Shaping a Minibinder Against 5-Oxoprolinase Subunit A

A tryptophan sits in a surface loop of 5-oxoprolinase subunit A from Actinomycetes, offering a broad ring for packing and an NH for hydrogen bonding. It and the neighbouring loops form the site for a 65-residue helical minibinder. All structures and outcomes here are model predictions, untested by experiment.

Target sequence: MNTGSVADETTGGTDTVAAGTPAGAPATGAPARAAASTVDLNCDLGEGFGIWTLGDDDALLDIVTSANIACGFHAGDPSILRGVTERAVAAGVVIGAQVSYRDLAGFGRRFIDVEPAALADDVVYQLGALDGFARIAGDRVRYVKPHGALYNAIVTHAEQAAAVVAAVRDYDPTLAVLGLPGSRWLAQAEEAGLPTVHEAFADRAYTAQGTLVSRREPNAVLHDASEIADRCVRMARDGLVRATTGEDVEVRPHSLCVHGDTPGAVEIARLVRDRLTAAGIVPAAFR

Starting binder: MSEEELQARMNEIKELLRELKAEMNEGEFEFSAQVTLFVYVGLSEEAADRRADEVMAEFKEEEGL

Folding the sequences together gives this model.
Amino acid sequence: MNTGSVADETTGGTDTVAAGTPAGAPATGAPARAAASTVDLNCDLGEGFGIWTLGDDDALLDIVTSANIACGFHAGDPSILRGVTERAVAAGVVIGAQVSYRDLAGFGRRFIDVEPAALADDVVYQLGALDGFARIAGDRVRYVKPHGALYNAIVTHAEQAAAVVAAVRDYDPTLAVLGLPGSRWLAQAEEAGLPTVHEAFADRAYTAQGTLVSRREPNAVLHDASEIADRCVRMARDGLVRATTGEDVEVRPHSLCVHGDTPGAVEIARLVRDRLTAAGIVPAAFR
Amino acid sequence: MSEEELQARMNEIKELLRELKAEMNEGEFEFSAQVTLFVYVGLSEEAADRRADEVMAEFKEEEGL
Repeated sequence: MNTGSVADETTGGTDTVAAGTPAGAPATGAPARAAASTVDLNCDLGEGFGIWTLGDDDALLDIVTSANIACGFHAGDPSILRGVTERAVAAGVVIGAQVSYRDLAGFGRRFIDVEPAALADDVVYQLGALDGFARIAGDRVRYVKPHGALYNAIVTHAEQAAAVVAAVRDYDPTLAVLGLPGSRWLAQAEEAGLPTVHEAFADRAYTAQGTLVSRREPNAVLHDASEIADRCVRMARDGLVRATTGEDVEVRPHSLCVHGDTPGAVEIARLVRDRLTAAGIVPAAFR
Repeated sequence: MSEEELQARMNEIKELLRELKAEMNEGEFEFSAQVTLFVYVGLSEEAADRRADEVMAEFKEEEGL
């Protein structure tokens, strides 16, 4: 590697790097400026089974930069996965594995007190299943974003969080993990050396602690397209969201989640993309 | 399958769906009803689709009562 030809990266003088460990230069607002210039848009896709589908995958592939594709445990079947991965590749959309508890009947919305070793194997299985179709289409799975109850559980459930992190690392340590800022599984992923990606949800109400208000609450999901789009711009540009209790919460997302499973959702996602662009924020994949 | 066996399976799935309803939005719930009738009750796709409409109507009526 860097054996004989030291002239490689270090030109005969390490003095090319000013001894100035740049105490002031890199700590300025440069990272904030870089974060303000691009943001990923992610959405759940492939959430069908048999003749039934949830959402409009093809329309959303024209809008998003990353696709959280169902892996078959909460939704998705092999033919659907084959088709959606092909279309994601053709559209230049990055493929992520939307791994779930084994809960087809419940759409992955129930917490399951599964043994950590079994959960890890469930995650590997789902990754491999989707990745097989991605490889056939000429790409690979690039990240993991858990679905539903699993997503929520590993915010705080240390043992299941560790199982998911271990499974991702064992499968492919280059995979990014996409999740809620401050969650336990992202902290564990960082400790394990996995790339981490922070996401925010413009259509969900936030608590003062930076978690999502339970879907059981009547105001947990926002529906006004203009409000959602303005929140997206604020999240991407300023890194902030207003909690239901009135204070600002820091989120600083690399990715914004848009939903496509309700009437009018595609128009909302389009408005989000348009408003970001108008604000000088370029939708671009984080991978 | 006999009508008695079908009704028993339908009743079991309806009980499950009633427990799951609070966890889902209406679109997800309808999807879950369609899939469970197809996969777990064992109806054809066409029959599951029609029966899912009936299940949705029954659940809405129960809430209105």

The binder's second and third helices meet that tryptophan, target W52, and nearby F49. Its first and second helices lie against target residues L104 to R110, and the first also reaches R216. Each mutant is made from the current lead, initially the starting binder, and compared with it.

The first mutant is F38→Y. Binder F38, in helix 2, packs against target F49 and W52. Its predicted interaction with the target about matches that of the lead, which stays. Tyrosine keeps both contacts, suggesting that the ring matters and the hydroxyl adds little.

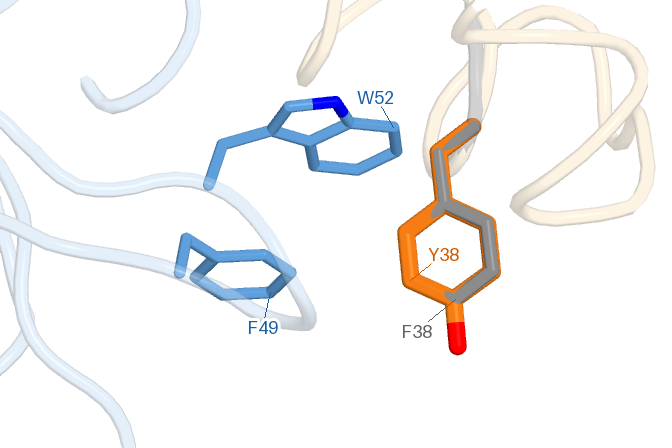
F38→Y beside target F49 and W52, with the old side chain gray, the new one orange and target residues blue. Only one of the repeated predictions is pictured each time, with dashes for its possible hydrogen bonds; the text follows the consensus of the predictions, so the two can differ.

Q34→N/F38→Y pairs that substitution with a change to binder Q34, which rests on target W52 one turn away. For predicted binding, the pair is severely detrimental, and the model cannot place the binder with confidence. Since Y38 alone is tolerated, suspicion falls on asparagine, a poor helix former.

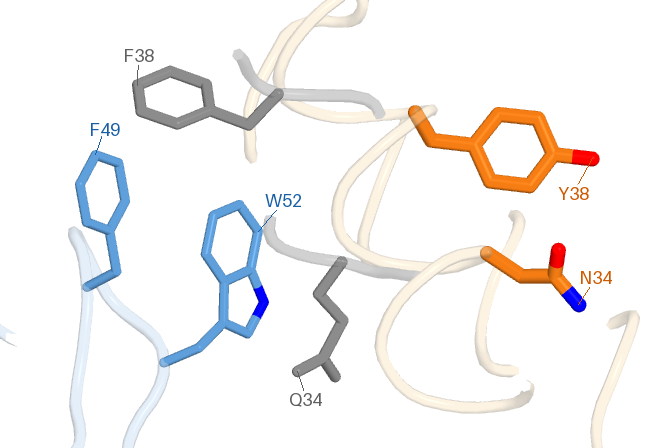
Q34→N/F38→Y, laid onto the earlier design's pose, with target F49 and W52.

F31→V/Q34→F moves a ring along helix 2. Binder F31 touches target E47, G48, F49, W52, T53, A75 and F107, while Q34 touches W52. In a word, the prediction is worse. F34 reaches target F49, I51 and W52, but V31 keeps only F107. The small valine probably leaves a gap, though the two effects cannot be separated.

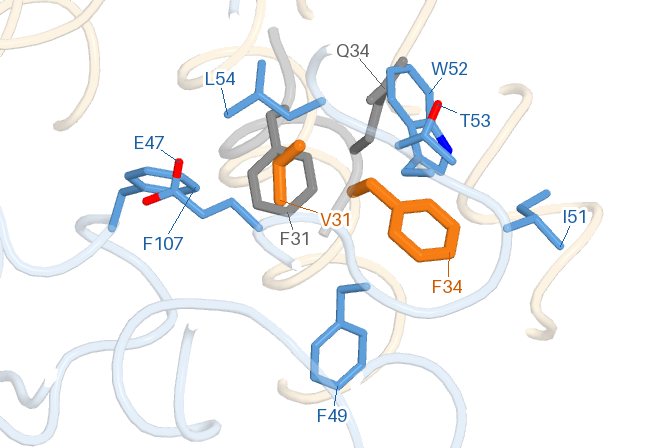
F31→V/Q34→F among target E47, F49, I51, W52, T53, L54 and F107.

M24→L/Q34→R replaces the binder's loop methionine, which touches target G106, and the glutamine on W52. The modelled interaction is stronger, and this mutant becomes the current lead. L24 packs against target R109 instead, and R34 stays on W52. Arginine suits a helix and can lay its charge against an aromatic ring, but neither substitution can be credited alone.

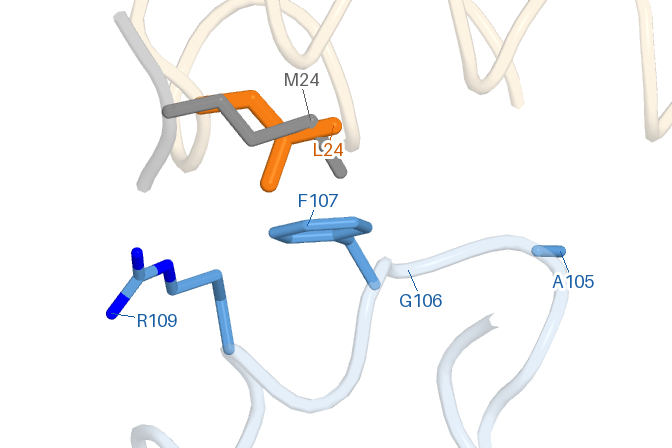
M24→L beside target A105, G106, F107 and R109.

In A22→D/F31→M, binder A22 of helix 1 has no lasting target contact, whereas F31 has many. The pair is predicted to be beneficial, and both substitutions are carried forward. D22 forms a salt bridge with target R216, already the partner of binder E23. M31 retains target G48, W52, T53 and F107. The added charge pair may help, and flexible methionine plausibly fills space that valine could not.

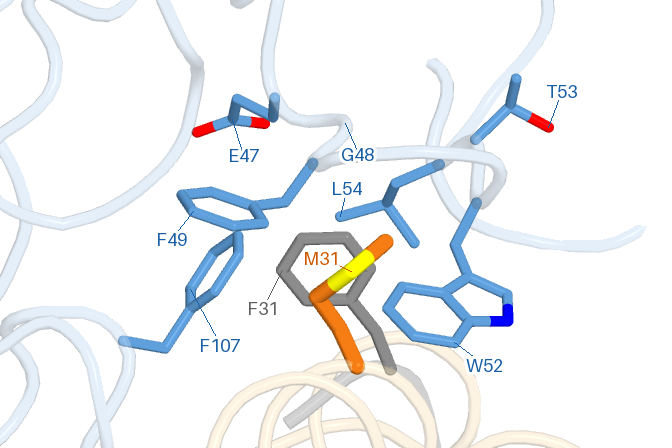
F31→M among target E47, G48, F49, W52, T53, L54 and F107.

L24→M/T36→L alters the binder leucine on target R109 and a helix 2 threonine that only grazes target A105. The computed verdict is worse. M24 returns to target G106 and L36 packs on A105, but binder L16 and Y40 lose A105, and D22 loses its packing on R216. A bulkier residue 36 may displace its neighbours.

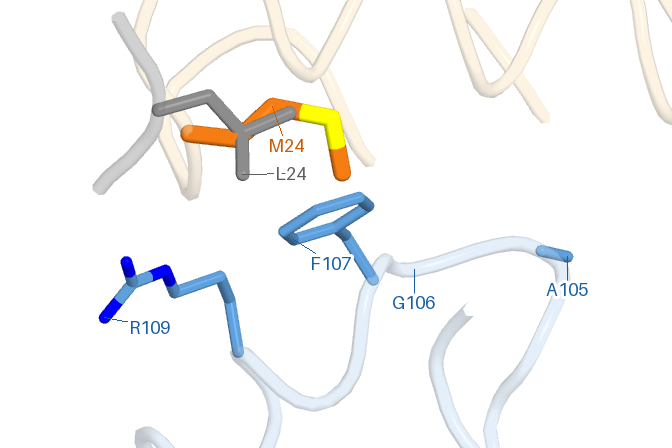
L24→M beside target A105, G106, F107 and R109.

S32→N changes a helix 2 serine that hydrogen-bonds to the backbone of target A105. The mutant's predicted interaction is weaker than the lead's. Asparagine keeps the bond, so the contacts do not explain the decline. Its greater size may fit poorly so near the target backbone.

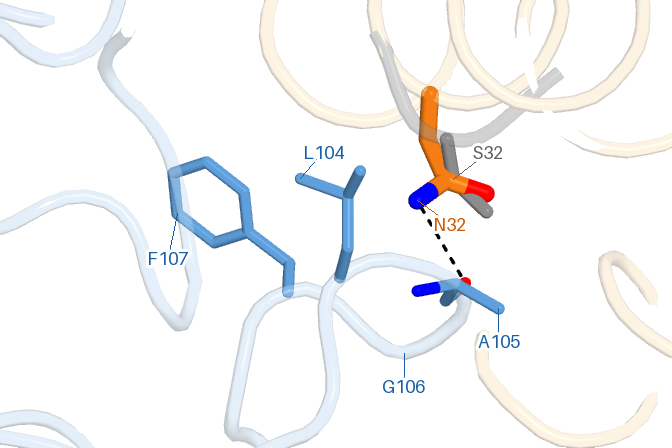
S32→N beside target L104, A105, G106 and F107.

L20→A shortens a helix 1 leucine that packs against target G106 and R110. For modelled binding, it is detrimental. Alanine makes no steady contact, probably leaving the glycine and the arginine's hydrocarbon stem uncovered.

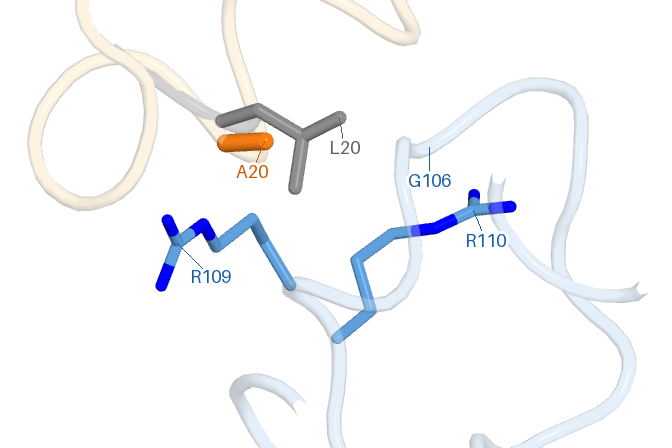
L20→A beside target G106, R109 and R110.

E45→M/D49→V removes two acids from helix 3. Binder E45 packs against target I51 and W52, while binder D49 both packs against W52 and hydrogen-bonds to it. The prediction, in brief, is worse. M45 adds target G50 and V49 still touches W52, but the hydrogen bond is gone. Extra nonpolar contact apparently does not repay that loss.

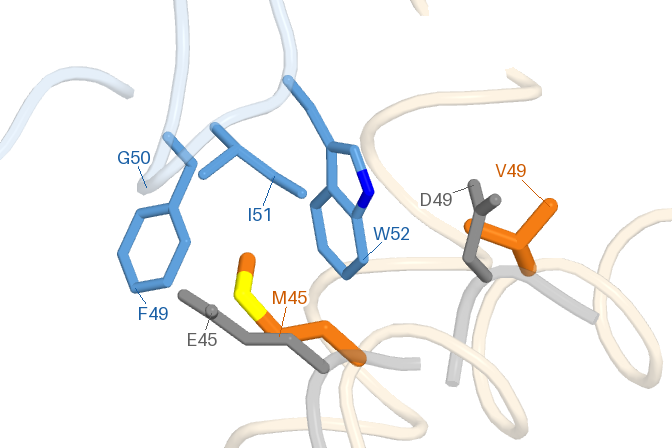
E45→M/D49→V beside target F49, G50, I51 and W52.

D22→E/E45→R lengthens the binder acid paired with target R216 and reverses the charge resting on I51 and W52. The computed interaction is weaker than the lead's. E22 loses the salt bridge and scarcely reaches R216, while R45 keeps only I51. Either change could be responsible.

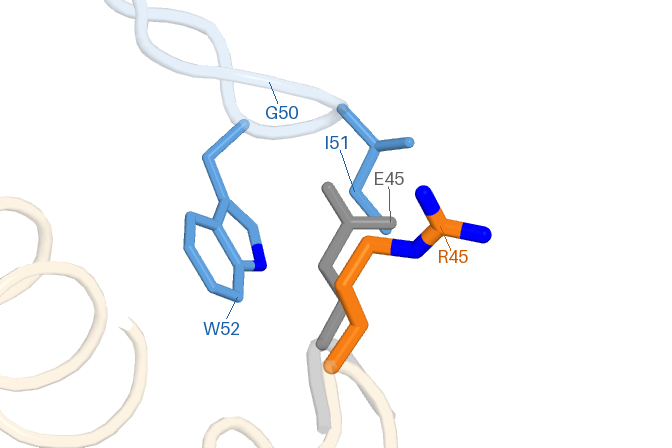
E45→R beside target G50, I51 and W52.

D22→E/R34→A again lengthens the partner of target R216, and trims the binder arginine lying on W52. For predicted binding, the pair is roughly neutral, so the lead stands. E22 packs against R216 without a salt bridge, and A34 still touches W52. Unless the effects cancel, neither that bridge nor the arginine is essential, which makes R45 the likelier liability in the previous mutant.

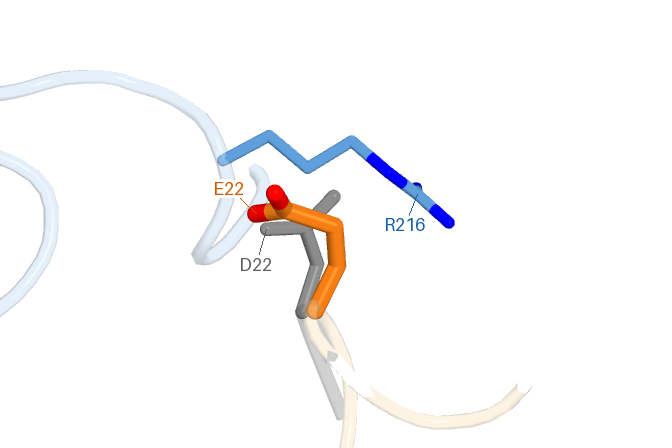
D22→E beside target R216.

L24→M on its own replaces the binder's loop leucine, which touches target R109. The modelled result is better, and this mutant becomes the current lead. Methionine now reaches both G106 and R109, perhaps because its unbranched chain adapts to the loop. In hindsight, T36→L probably spoiled the earlier pairing, and Q34→R may have driven the gain of M24→L/Q34→R.

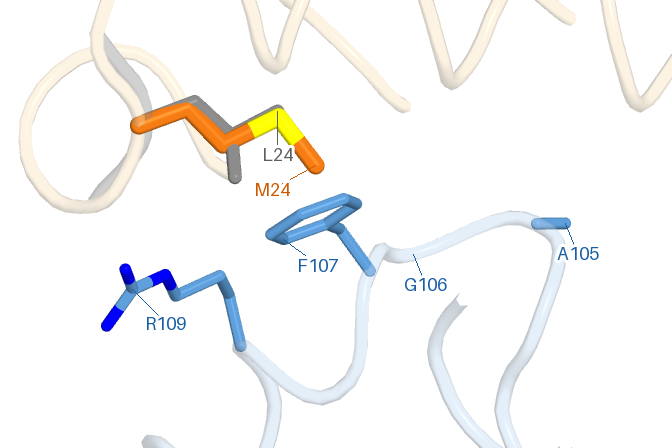
L24→M beside target A105, G106, F107 and R109.

S32→Y puts a ring in place of the binder serine bonded to the backbone of target A105. The predicted interaction is far weaker than the lead's. Tyrosine packs on A105 without the hydrogen bond, while binder L16 loses A105, L20 loses G106 and E23 loses its salt bridge to R216. The ring seems to wedge helix 1 away from the target.

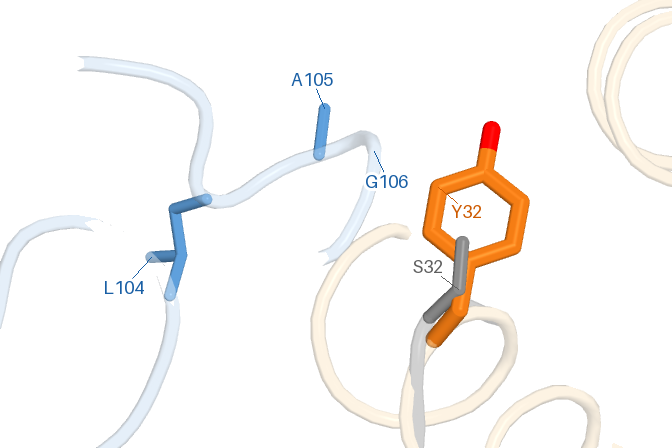
S32→Y beside target L104, A105 and G106.

E28→D/D49→Y changes two binder acids. E28, in helix 2, packs on target F107 and forms a salt bridge with R109, close to the like charge of D261; D49 hydrogen-bonds to target W52. For computed binding, the pair is strongly detrimental. D28 keeps the same partners, but Y49 only packs on W52. Binder L20 also loses target G106 and R109, and M31 loses T53. The missing hydrogen bond is again a suspect, although the shorter acid may pull the binder out of position.

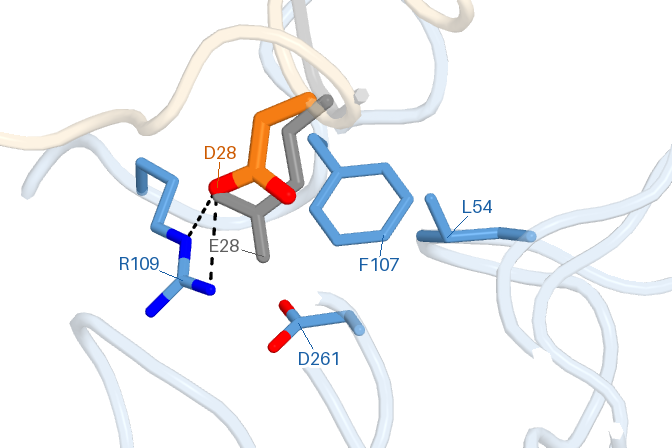
E28→D beside target L54, F107, R109 and D261.

The best design is therefore the lead obtained with L24→M, which differs from the start by A22→D/F31→M/Q34→R. Its interface is modelled with confidence, and it is predicted to bind far better than the starting binder.

Final binder: MSEEELQARMNEIKELLRELKDEMNEGEFEMSARVTLFVYVGLSEEAADRRADEVMAEFKEEEGL

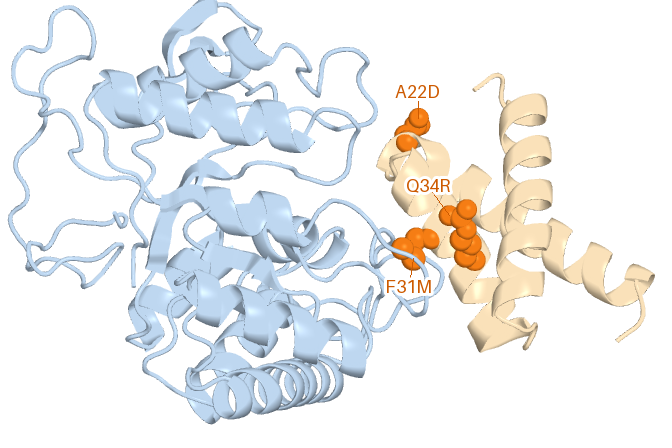
The final complex, with the target pale blue, the binder pale orange and side chains that differ from the start as orange spheres.

The predictions favor a binder that surrounds target W52 and F49 with nonpolar surface: methionine at binder position 31, valines at 35 and 39, and phenylalanine or tyrosine at 38. Position 34 takes arginine and appears to tolerate alanine. Helix 3 fares best with E45 against target I51 and D49 hydrogen-bonded to W52. Along target A105 to R110, the models prefer leucine at binder position 20, methionine at 24 and a small hydrogen-bonding serine at 32. Acids complete the interface, with binder E28 facing target R109, and D22 and E23 facing R216.

The clearest things to avoid are enlarging binder residue 32 and cutting residue 20 down to alanine. Paired substitutions also argue, less directly, against valine at 31, asparagine at 34, leucine at 36, arginine at 45 and giving up the hydrogen bond from position 49.